Side-chain replacements in a nanobody against a bacterial hemerythrin-like protein

The helical site on this bacterial hemerythrin-like domain-containing protein mixes hydrophobic side chains with charged and polar ones. A binder must cover the former without stripping water from the latter and leaving them unpartnered. All structures and effects described here are computed, and none rests on a binding measurement.

Target sequence: MGKIIWSSAYSVQSAFIDHQHQILVGIVNDFNQAIARGEGMKTAYSILNRLIQYAEQHFRDEEKLMEIARYPAEQLQAHIREHEKLTEDIFRHGENWHSYGKEALPEIGRFLKEWLLDHILTSDMKYSKYVANVDDAFLSVR

Starting nanobody sequence: QVQLQESGGGLVQAGGSLRLSCAASGNIDSIYYMGWYRQAPGKEREFVAAIFSSGYTIYADSVKGRFTISRDNAKNTVYLQMNSLKPEDTAVYYCASGFGSYWGQGTQVTVSS

Co-folded model of the target and the binder:
């Protein structure tokens, strides 16, 4: 399973969000490396739970930044719905575990990699010009 | 280790309501959602509803509009409000998390016609 290597091509022009994206990349890489080493299902579950927990926090921060940056309301709602769908998709992949056990792990790992890169390179890039100049204000309000 | 304890099951007539509770204890920082599953005699266990730490909720199609999942963060407790109950809702209801790593012992819900 190929490791995701962070690239400036992934930047959405927000240092705050880019840092969170790099953390997400690290967690997805941890999951796929655990599978490649043949680590047990307990380890894979632990990493998946870390991923979902961090992703949920990241989605809320991202949505708030987009709101502060005055990203258009209809497009923000579509982005929020995409986050909700992604959360559901991750959950349902974990549910397949009950049916297939360890044999589902490589498919989950592939899904997580594709999900993360596709979301960043398509959906998140759409807001980059809006957030480029508001990052510091967002951090100060925190 | 996370421990999950269900309560609130019982016997109710069709059309009635029941509220289930699931209290979480132990290393709860290691979980990001809590969910409900049910298993009727002779059937496979099925997903009912889940709530994430963000507040996002997911429901099985069979219960949408009738069941509502909610969370009390101060009590680390999740609730399942079940309205308009049908005999088909009769099952043992389980609270679960951690992609099946943590399960409660179950609480019986019986809906009489």
């Amino acid at each position: 399973m190929g490791k995701i290597i962070w690239s400036s091509a992934y930047s959405v022009q927000s240092a705050f969000i880019d840092h969170q994206h790099q953390i997400l990349v690290g967690i997805v890489n941890d999951f796929n490396q655990a599978i490649a080493r043949g680590e047990g299902m307990k380890t894979a579950y632990s990493i998946l739970n870390r991923l979902i927990q961090y992703a949920e926090q990241h989605f809320r921060d991202e949505e708030k930044l987009m709101e502060i940056a005055r990203y258009p309301a209809e497009q923000l709602q579509a982005h929020i719905r995409e986050h909700e769908k992604l959360t559901e998709d991750i959950f349902r992949h974990g549910e397949n575990w009950h049916s297939y056990g360890k044999e589902a792990l490589p498919e989950i790992g592939r899904f997580l990699k594709e999900w993360l890169l596709d979301h960043i390179l398509t959906s998140d890039m759409k807001y980059s010009k809006y957030v480029a100049n508001v990052d510091d204000a967002f951090l100060s309000v925190r | 280790q996370v421990q999950l304890q269900e309560s609130g099951g019982g016997l109710v007539q069709a059309g009635g309501s029941l509220r289930l509770s699931c209290a979480a204890s132990g290393n709860i920082d290691s979980i990001y959602y809590m969910g409900w599953y049910r298993q009727a005699p002779g059937k496979e266990r099925e997903f009912v509803a889940a709530i994430f730490s963000s507040g996002y909720t997911i429901y099985a199609d069979s219960v949408k509009g009738r069941f509502t999942i909610s969370r009390d963060n101060a009590k680390n407790t999740v609730y399942l409000q079940m309205n308009s109950l049908k005999p088909e809702d009769t099952a043992v209801y389980y609270c679960a998390s951690g992609f099946g790593s943590y399960w409660g012992q179950g609480t019986q819900v019986t809906v009489s016609s």

Residues are numbered sequentially along each chain, not by an antibody scheme. Each trial modifies the parent sequence, meaning the best design up to that point, and is compared with it.

Trial 1. I58F replaces a CDR2 isoleucine that lies against target Glu88 and Phe91. The variant's predicted binding is judged about equivalent to the parent's, and Ile58 stays. The complex cannot be modelled reliably, so whether the ring preserves those contacts is unknown.

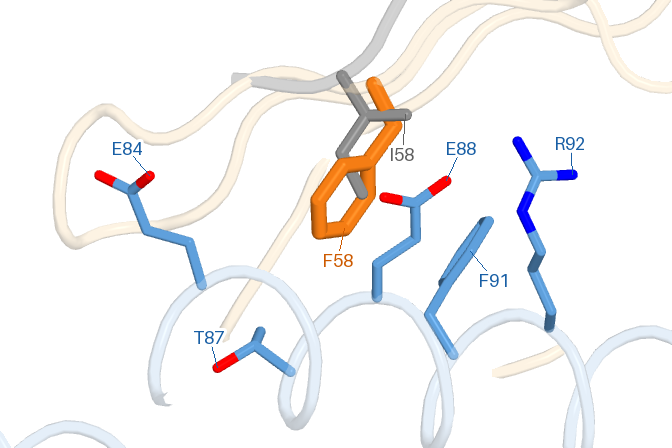
Binder replacement I58F near target Glu88, Phe91 and Arg92, with the old side chain gray, the new one orange and target residues blue. Dashes in these pictures mark polar contacts in a single prediction; a bond that most other predictions lack is treated as absent in the text.

Trial 2. The binder is altered by Y32R and F99W. In CDR1, Tyr32 touches target Asn49, Ile52 and Gln53; in CDR3, Phe99 meets target Tyr45, Leu48, Asn49, Phe91 and Gly94. The modelled grip loosens, and both replacements are dropped. The variant's placement is uncertain. Either the added charge or the larger ring could suit this partly hydrophobic surface poorly.

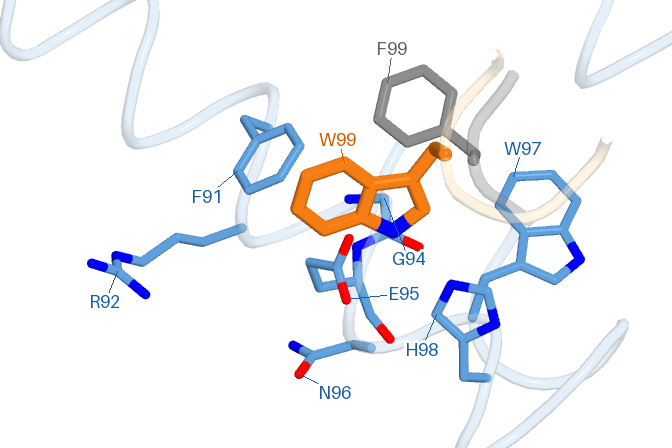
F99W, with the variant overlaid on the parent's pose, near target Phe91, Gly94 and Glu95.

Trial 3. F52Y adds a hydroxyl to the CDR2 ring that contacts target Ile52, Thr87 and Phe91. Incorporating it is expected to reduce affinity, so Phe52 remains. No dependable geometry emerges, but a hydroxyl buried without a hydrogen-bond partner would be costly.

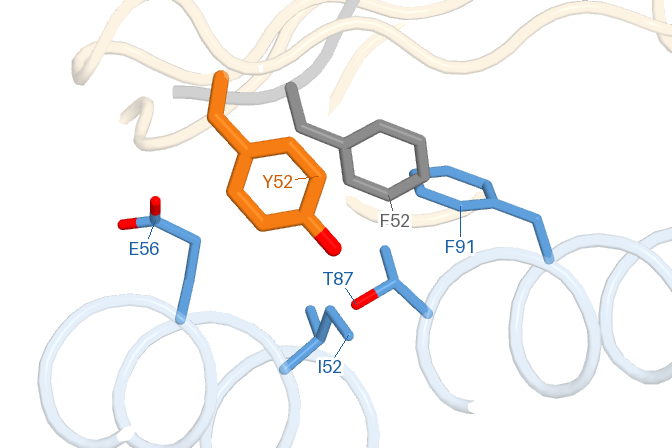
F52Y among target Ile52, Glu56, Thr87 and Phe91.

Trial 4. F52R puts a flexible cation in place of the same ring, facing target Ile52, Thr87 and Phe91. With this replacement, the binder is predicted to bind worse, and the parent sequence stands. Its contacts are unresolved. As with tyrosine, the likely difficulty is a polar group on a largely nonpolar patch.

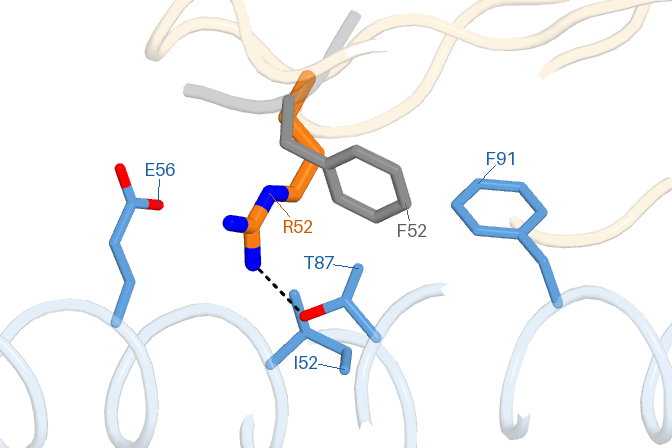
F52R among target Ile52, Glu56, Thr87 and Phe91.

Trial 5. I58W greatly enlarges the binder side chain beside target Glu88 and Phe91. It leaves the computed hold looser and is discarded. The docking is ambiguous, although the indole may exceed a space that tolerates phenylalanine.

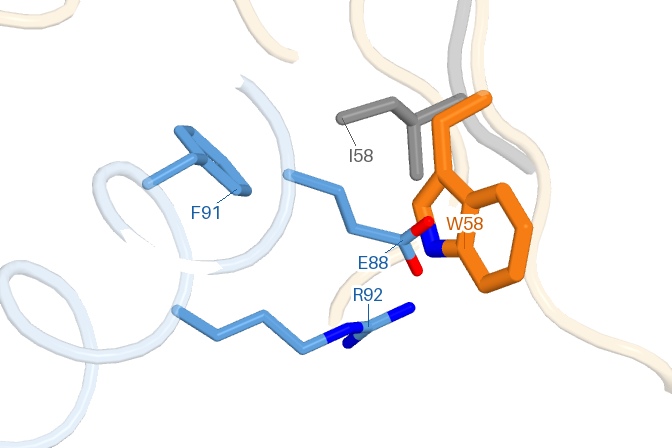
I58W, superimposed on the parent's pose, beside target Glu88, Phe91 and Arg92.

Trial 6. S30Y and Y33R alter two CDR1 residues: Ser30, which has no stable target contact, and Tyr33, which rests on target Phe91. The prediction is a probable impairment, and neither is retained. No trustworthy pose results. Placing a charge next to Phe91 may be unfavorable, but the two effects cannot be separated.

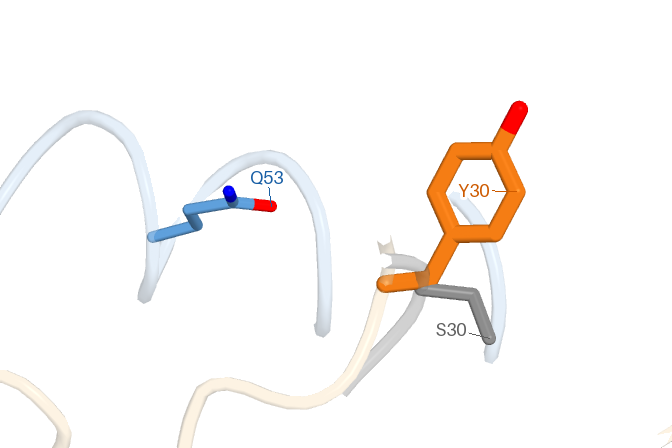
S30Y, with the variant mapped onto the parent's pose, near target Gln53.

Trial 7. S30L changes only that non-contacting binder serine. Predicted binding is judged roughly equivalent, and Ser30 is kept. Leucine also fails to engage the target, while binder Tyr32 loses contact with target Ile52. A hydrophobic group presumably gains little without a surface to cover.

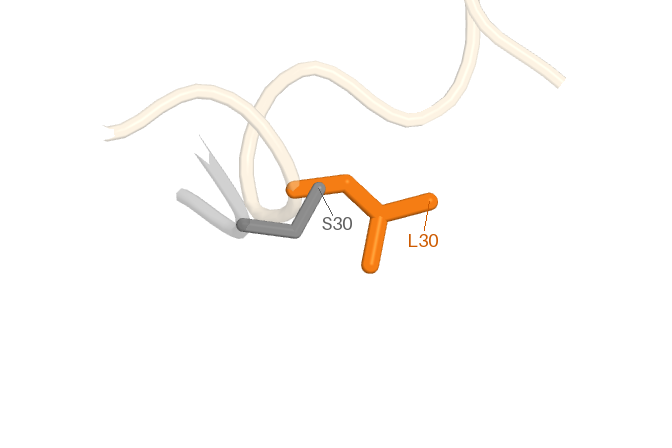
S30L, with no target residue near enough to be drawn.

Trial 8. The binder is altered by Y33P, removing the CDR1 ring that leans on target Phe91. Its predicted grip tightens, and the variant becomes the parent sequence. Pro33 contacts both Ile52 and Phe91 of the target, although binder Tyr32 leaves Ile52. Backbone hydrogen bonds appear from binder Ser53 to target Glu56 and from binder Phe99 to target Asn49. The compact, rigid proline may let the neighboring loops settle closer.

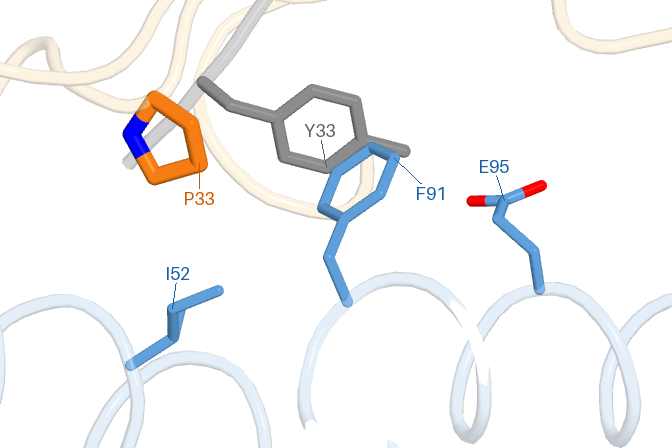
Y33P beside target Ile52, Phe91 and Glu95.

Trial 9. F52Y and S54Q are combined in CDR2, where Phe52 now meets target Glu56, Thr87 and Phe91, and Ser54 only grazes target Glu56, Arg60 and Glu84. The pair is expected to reduce affinity sharply and is rejected. The binding mode is undetermined. F52Y alone was already unfavorable in an earlier parent, and the longer glutamine may add crowding.

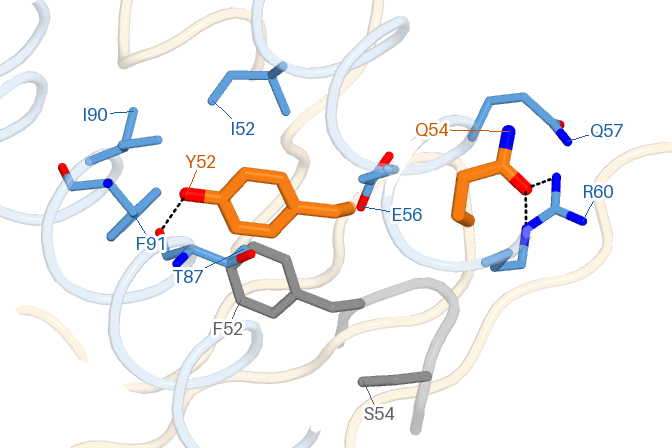
F52Y and S54Q near target Ile52, Glu56, Arg60, Thr87 and Phe91.

Trial 10. Y32H and Y59E replace two peripheral binder tyrosines: Tyr32 brushes target Gln53 and Glu56, and Tyr59, in CDR2, brushes target Arg92. If both are made, the binder is predicted to bind worse, so neither is adopted. His32 lightly touches target Asn49 and Gln53, and Glu59 finds no lasting partner. Binder Pro33 loses target Ile52, while binder Phe99 loses target Gly94 and its backbone hydrogen bond to Asn49. These indirect losses may explain the decline, though neither replacement can be singled out.

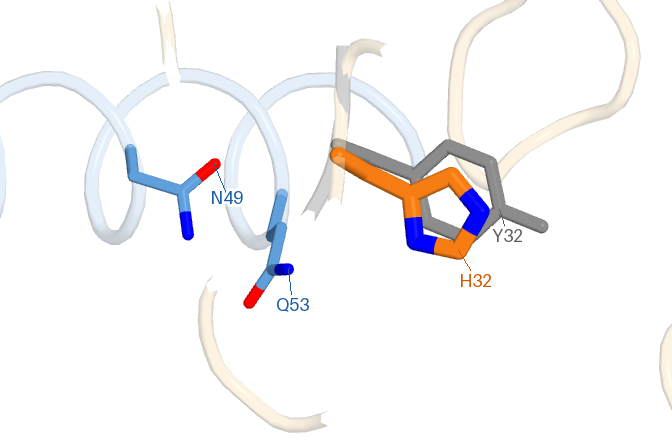
Y32H near target Asn49 and Gln53, with the parent overlaid on the variant's pose.

Trial 11. A50V enlarges a small CDR2 residue in contact with target Phe91. The modelled hold is left about as it was, and Ala50 stays. Valine still touches Phe91, and binder Ser54 gains a backbone hydrogen bond to target Glu56 and contact with Arg60. However, binder Pro33 loses target Phe91 and binder Phe99 loses target Tyr45, so gains and losses appear to cancel.

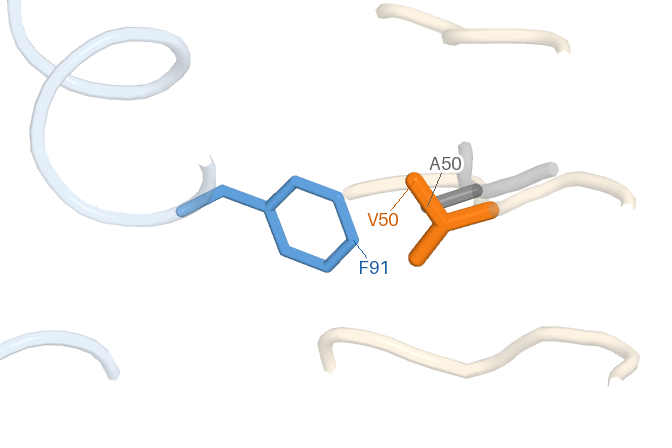
A50V next to target Phe91.

Trial 12. F52N places a short amide where the binder's ring meets target Glu56, Thr87 and Phe91. The forecast is a probable severe impairment, and Phe52 is retained. The complex is too uncertain to assign contacts. Asparagine both adds polarity and gives up nonpolar surface, consistent with this position needing a substantial hydrophobic group.

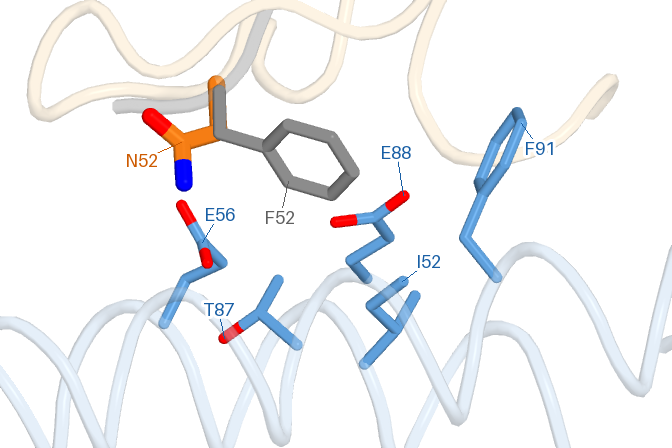
F52N among target Ile52, Glu56, Thr87, Glu88 and Phe91.

Trial 13. F99L replaces the CDR3 ring that touches target Tyr45, Leu48, Asn49, Ile52, Phe91 and Gly94 and whose backbone hydrogen-bonds to Asn49. Predicted binding is judged better, and Leu99 enters the parent sequence. Leucine keeps these interactions except the Gly94 contact and adds a backbone hydrogen bond to target Tyr45. A smaller, branched side chain probably fills the hydrophobic patch while letting the main chain sit more favorably.

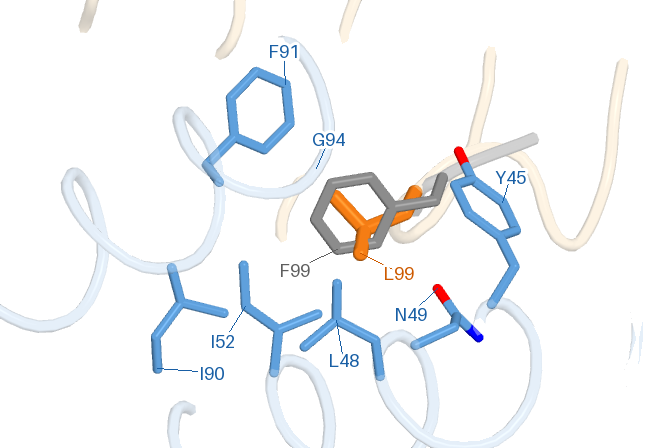
F99L amid target Tyr45, Leu48, Asn49, Ile52, Ile90, Phe91 and Gly94.

Trial 14. The binder is altered by I58V, trimming one carbon from the residue against target Glu88 and Phe91. Its computed grip loosens greatly, so Ile58 is preserved. Valine touches Glu88 but no longer reaches Phe91. Together with the phenylalanine and tryptophan variants, this suggests a limited range of acceptable sizes, although the penalty is large for so small a change.

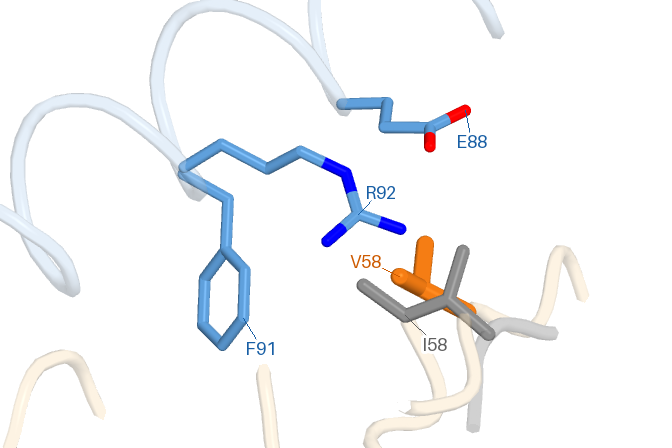
I58V beside target Glu88, Phe91 and Arg92.

Trial 15. D29Y replaces a CDR1 aspartate that makes no persistent contact with the target. Incorporating it is predicted to boost affinity, and it is carried forward. Tyr29 also stays off the target, but the pose shifts. Binder Tyr32 gains contact with target Asn49; in the framework, Tyr37 hydrogen-bonds to the backbone of target Phe91 and Arg45 meets target Glu95. Binder Ser30 loses a backbone hydrogen bond to target Gln53, and binder Tyr56 loses target Glu84 and a hydrogen bond to Glu88. The benefit seems indirect, perhaps from altered loop shape or one less negative charge facing a glutamate-rich site.

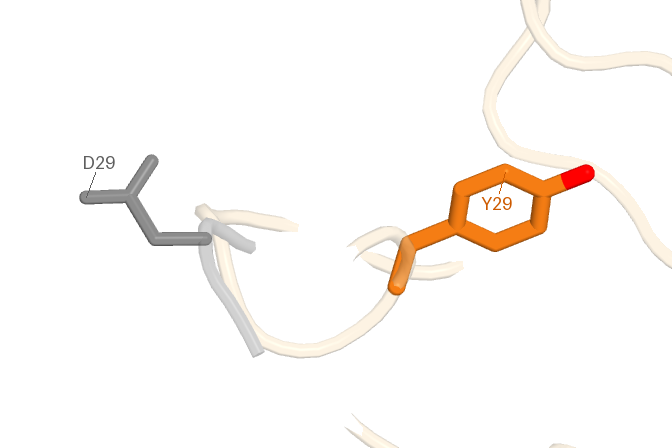
D29Y, with the parent overlaid on the variant's pose and no target residue within drawing range.

Trial 16. P33F puts an aromatic ring where the binder's proline now contacts target Gln53 and Phe91. With it, the binder is expected to bind far worse, and Pro33 stays. Phe33 touches only Phe91, and the pose moves. Binder Tyr32 gains a hydrogen bond to target Asn49 and contacts with Ile52 and Gln53. The framework, however, loses the Tyr37 hydrogen bond to target Phe91 and the Arg45 salt bridge with target Glu95. Like the original tyrosine, this ring may be too bulky for close seating.

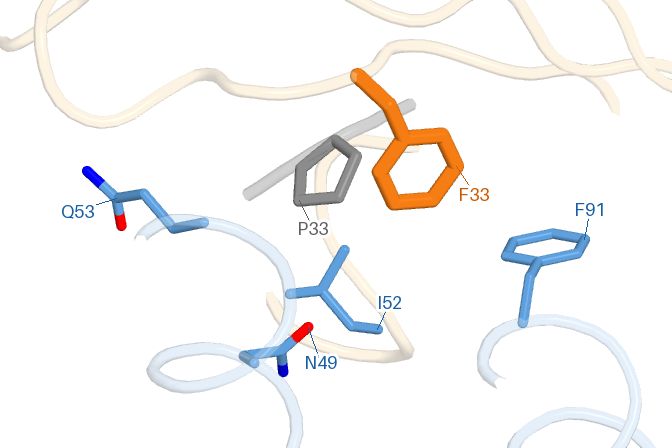
P33F near target Asn49, Ile52, Gln53 and Phe91.

Trial 17. I31T and Y56R are made together. In CDR1, the Ile31 backbone hydrogen-bonds to target Gln53; in CDR2, Tyr56 lies against target Glu56 and Arg60. The pair leaves the predicted hold tighter, and both join the parent sequence. Thr31 only skims Gln53, while Arg56 keeps the tyrosine's contacts and forms a salt bridge with target Glu63. Binder Leu99 gains contact with target Tyr45, and binder Arg45 loses its salt bridge with target Glu95. The new ion pair is a plausible contributor, but neither replacement is tested alone.

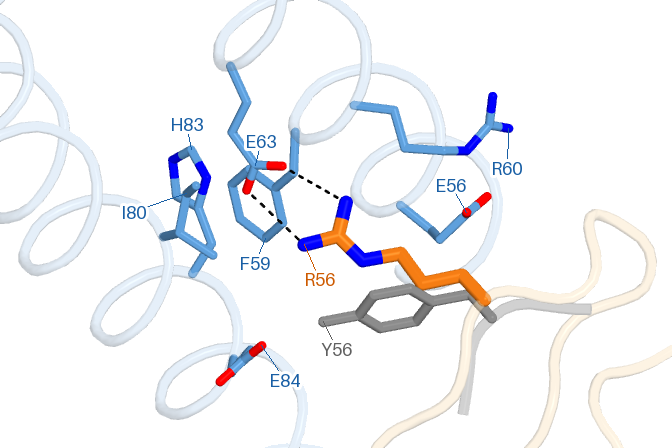
Y56R near target Glu56, Arg60, Glu63 and Glu84.

Trial 18. S54W replaces a CDR2 serine that hydrogen-bonds to target Glu56 and touches Arg60. The model indicates a probable large impairment, and Ser54 is kept. Tryptophan contacts both residues but lacks the hydrogen bond. Binder Arg56 gains a salt bridge with target Glu56, whereas binder Phe47 loses target Glu88 and binder Leu99 loses target Tyr45. The bulky indole likely sacrifices a polar match and disturbs packing farther away.

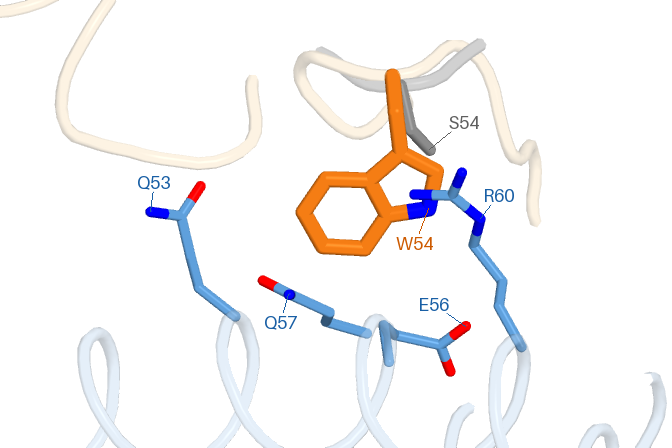
S54W near target Gln53, Glu56, Gln57 and Arg60.

The best design overall comes from trial 17 and carries D29Y, I31T, Y33P, Y56R and F99L. Its interface is modelled with confidence, and its predicted binding is far better than that of the starting nanobody.

Final sequence: QVQLQESGGGLVQAGGSLRLSCAASGNIYSTYPMGWYRQAPGKEREFVAAIFSSGRTIYADSVKGRFTISRDNAKNTVYLQMNSLKPEDTAVYYCASGLGSYWGQGTQVTVSS

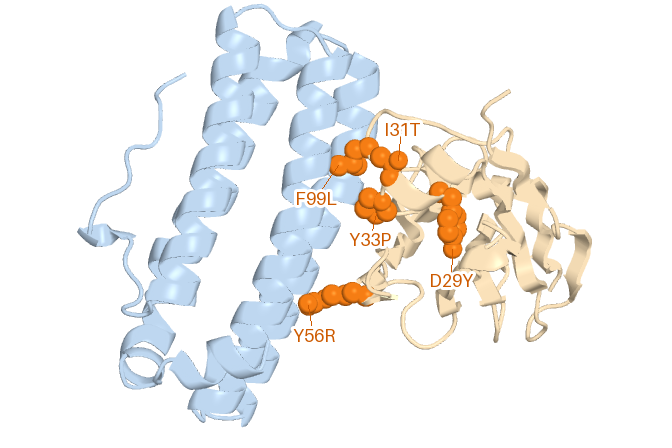
The whole final complex, with the target pale blue, the binder pale orange and side chains that differ from the start as orange spheres.

The predictions favor a closely fitted nonpolar cover for target Phe91, supplied by binder Pro33, Phe47, Ala50, Phe52 and Leu99. Position 33 does best with compact proline, position 52 with unmodified phenylalanine, and position 99 with leucine, which also reaches target Tyr45, Leu48 and Ile90. Binder position 58, which ends up against target Glu84, Thr87 and Glu88, suits a medium-sized hydrophobic residue such as isoleucine.

Around this core, the models favor matched polar groups. Binder Ser54 hydrogen-bonds to target Glu56, and binder Arg56, adopted together with Thr31, pairs with target Glu63. The backbones of binder Leu99 and Gly100 bond to target Asn49 and Glu95, respectively, and binder Tyr37 bonds to the backbone of target Phe91. Tyrosine is preferred to aspartate at binder position 29 despite making no direct contact. On the binder, the predictions argue against polar or charged groups at 52, aromatic rings at 33, tryptophan at 54 or 58, and shortening Ile58 to valine.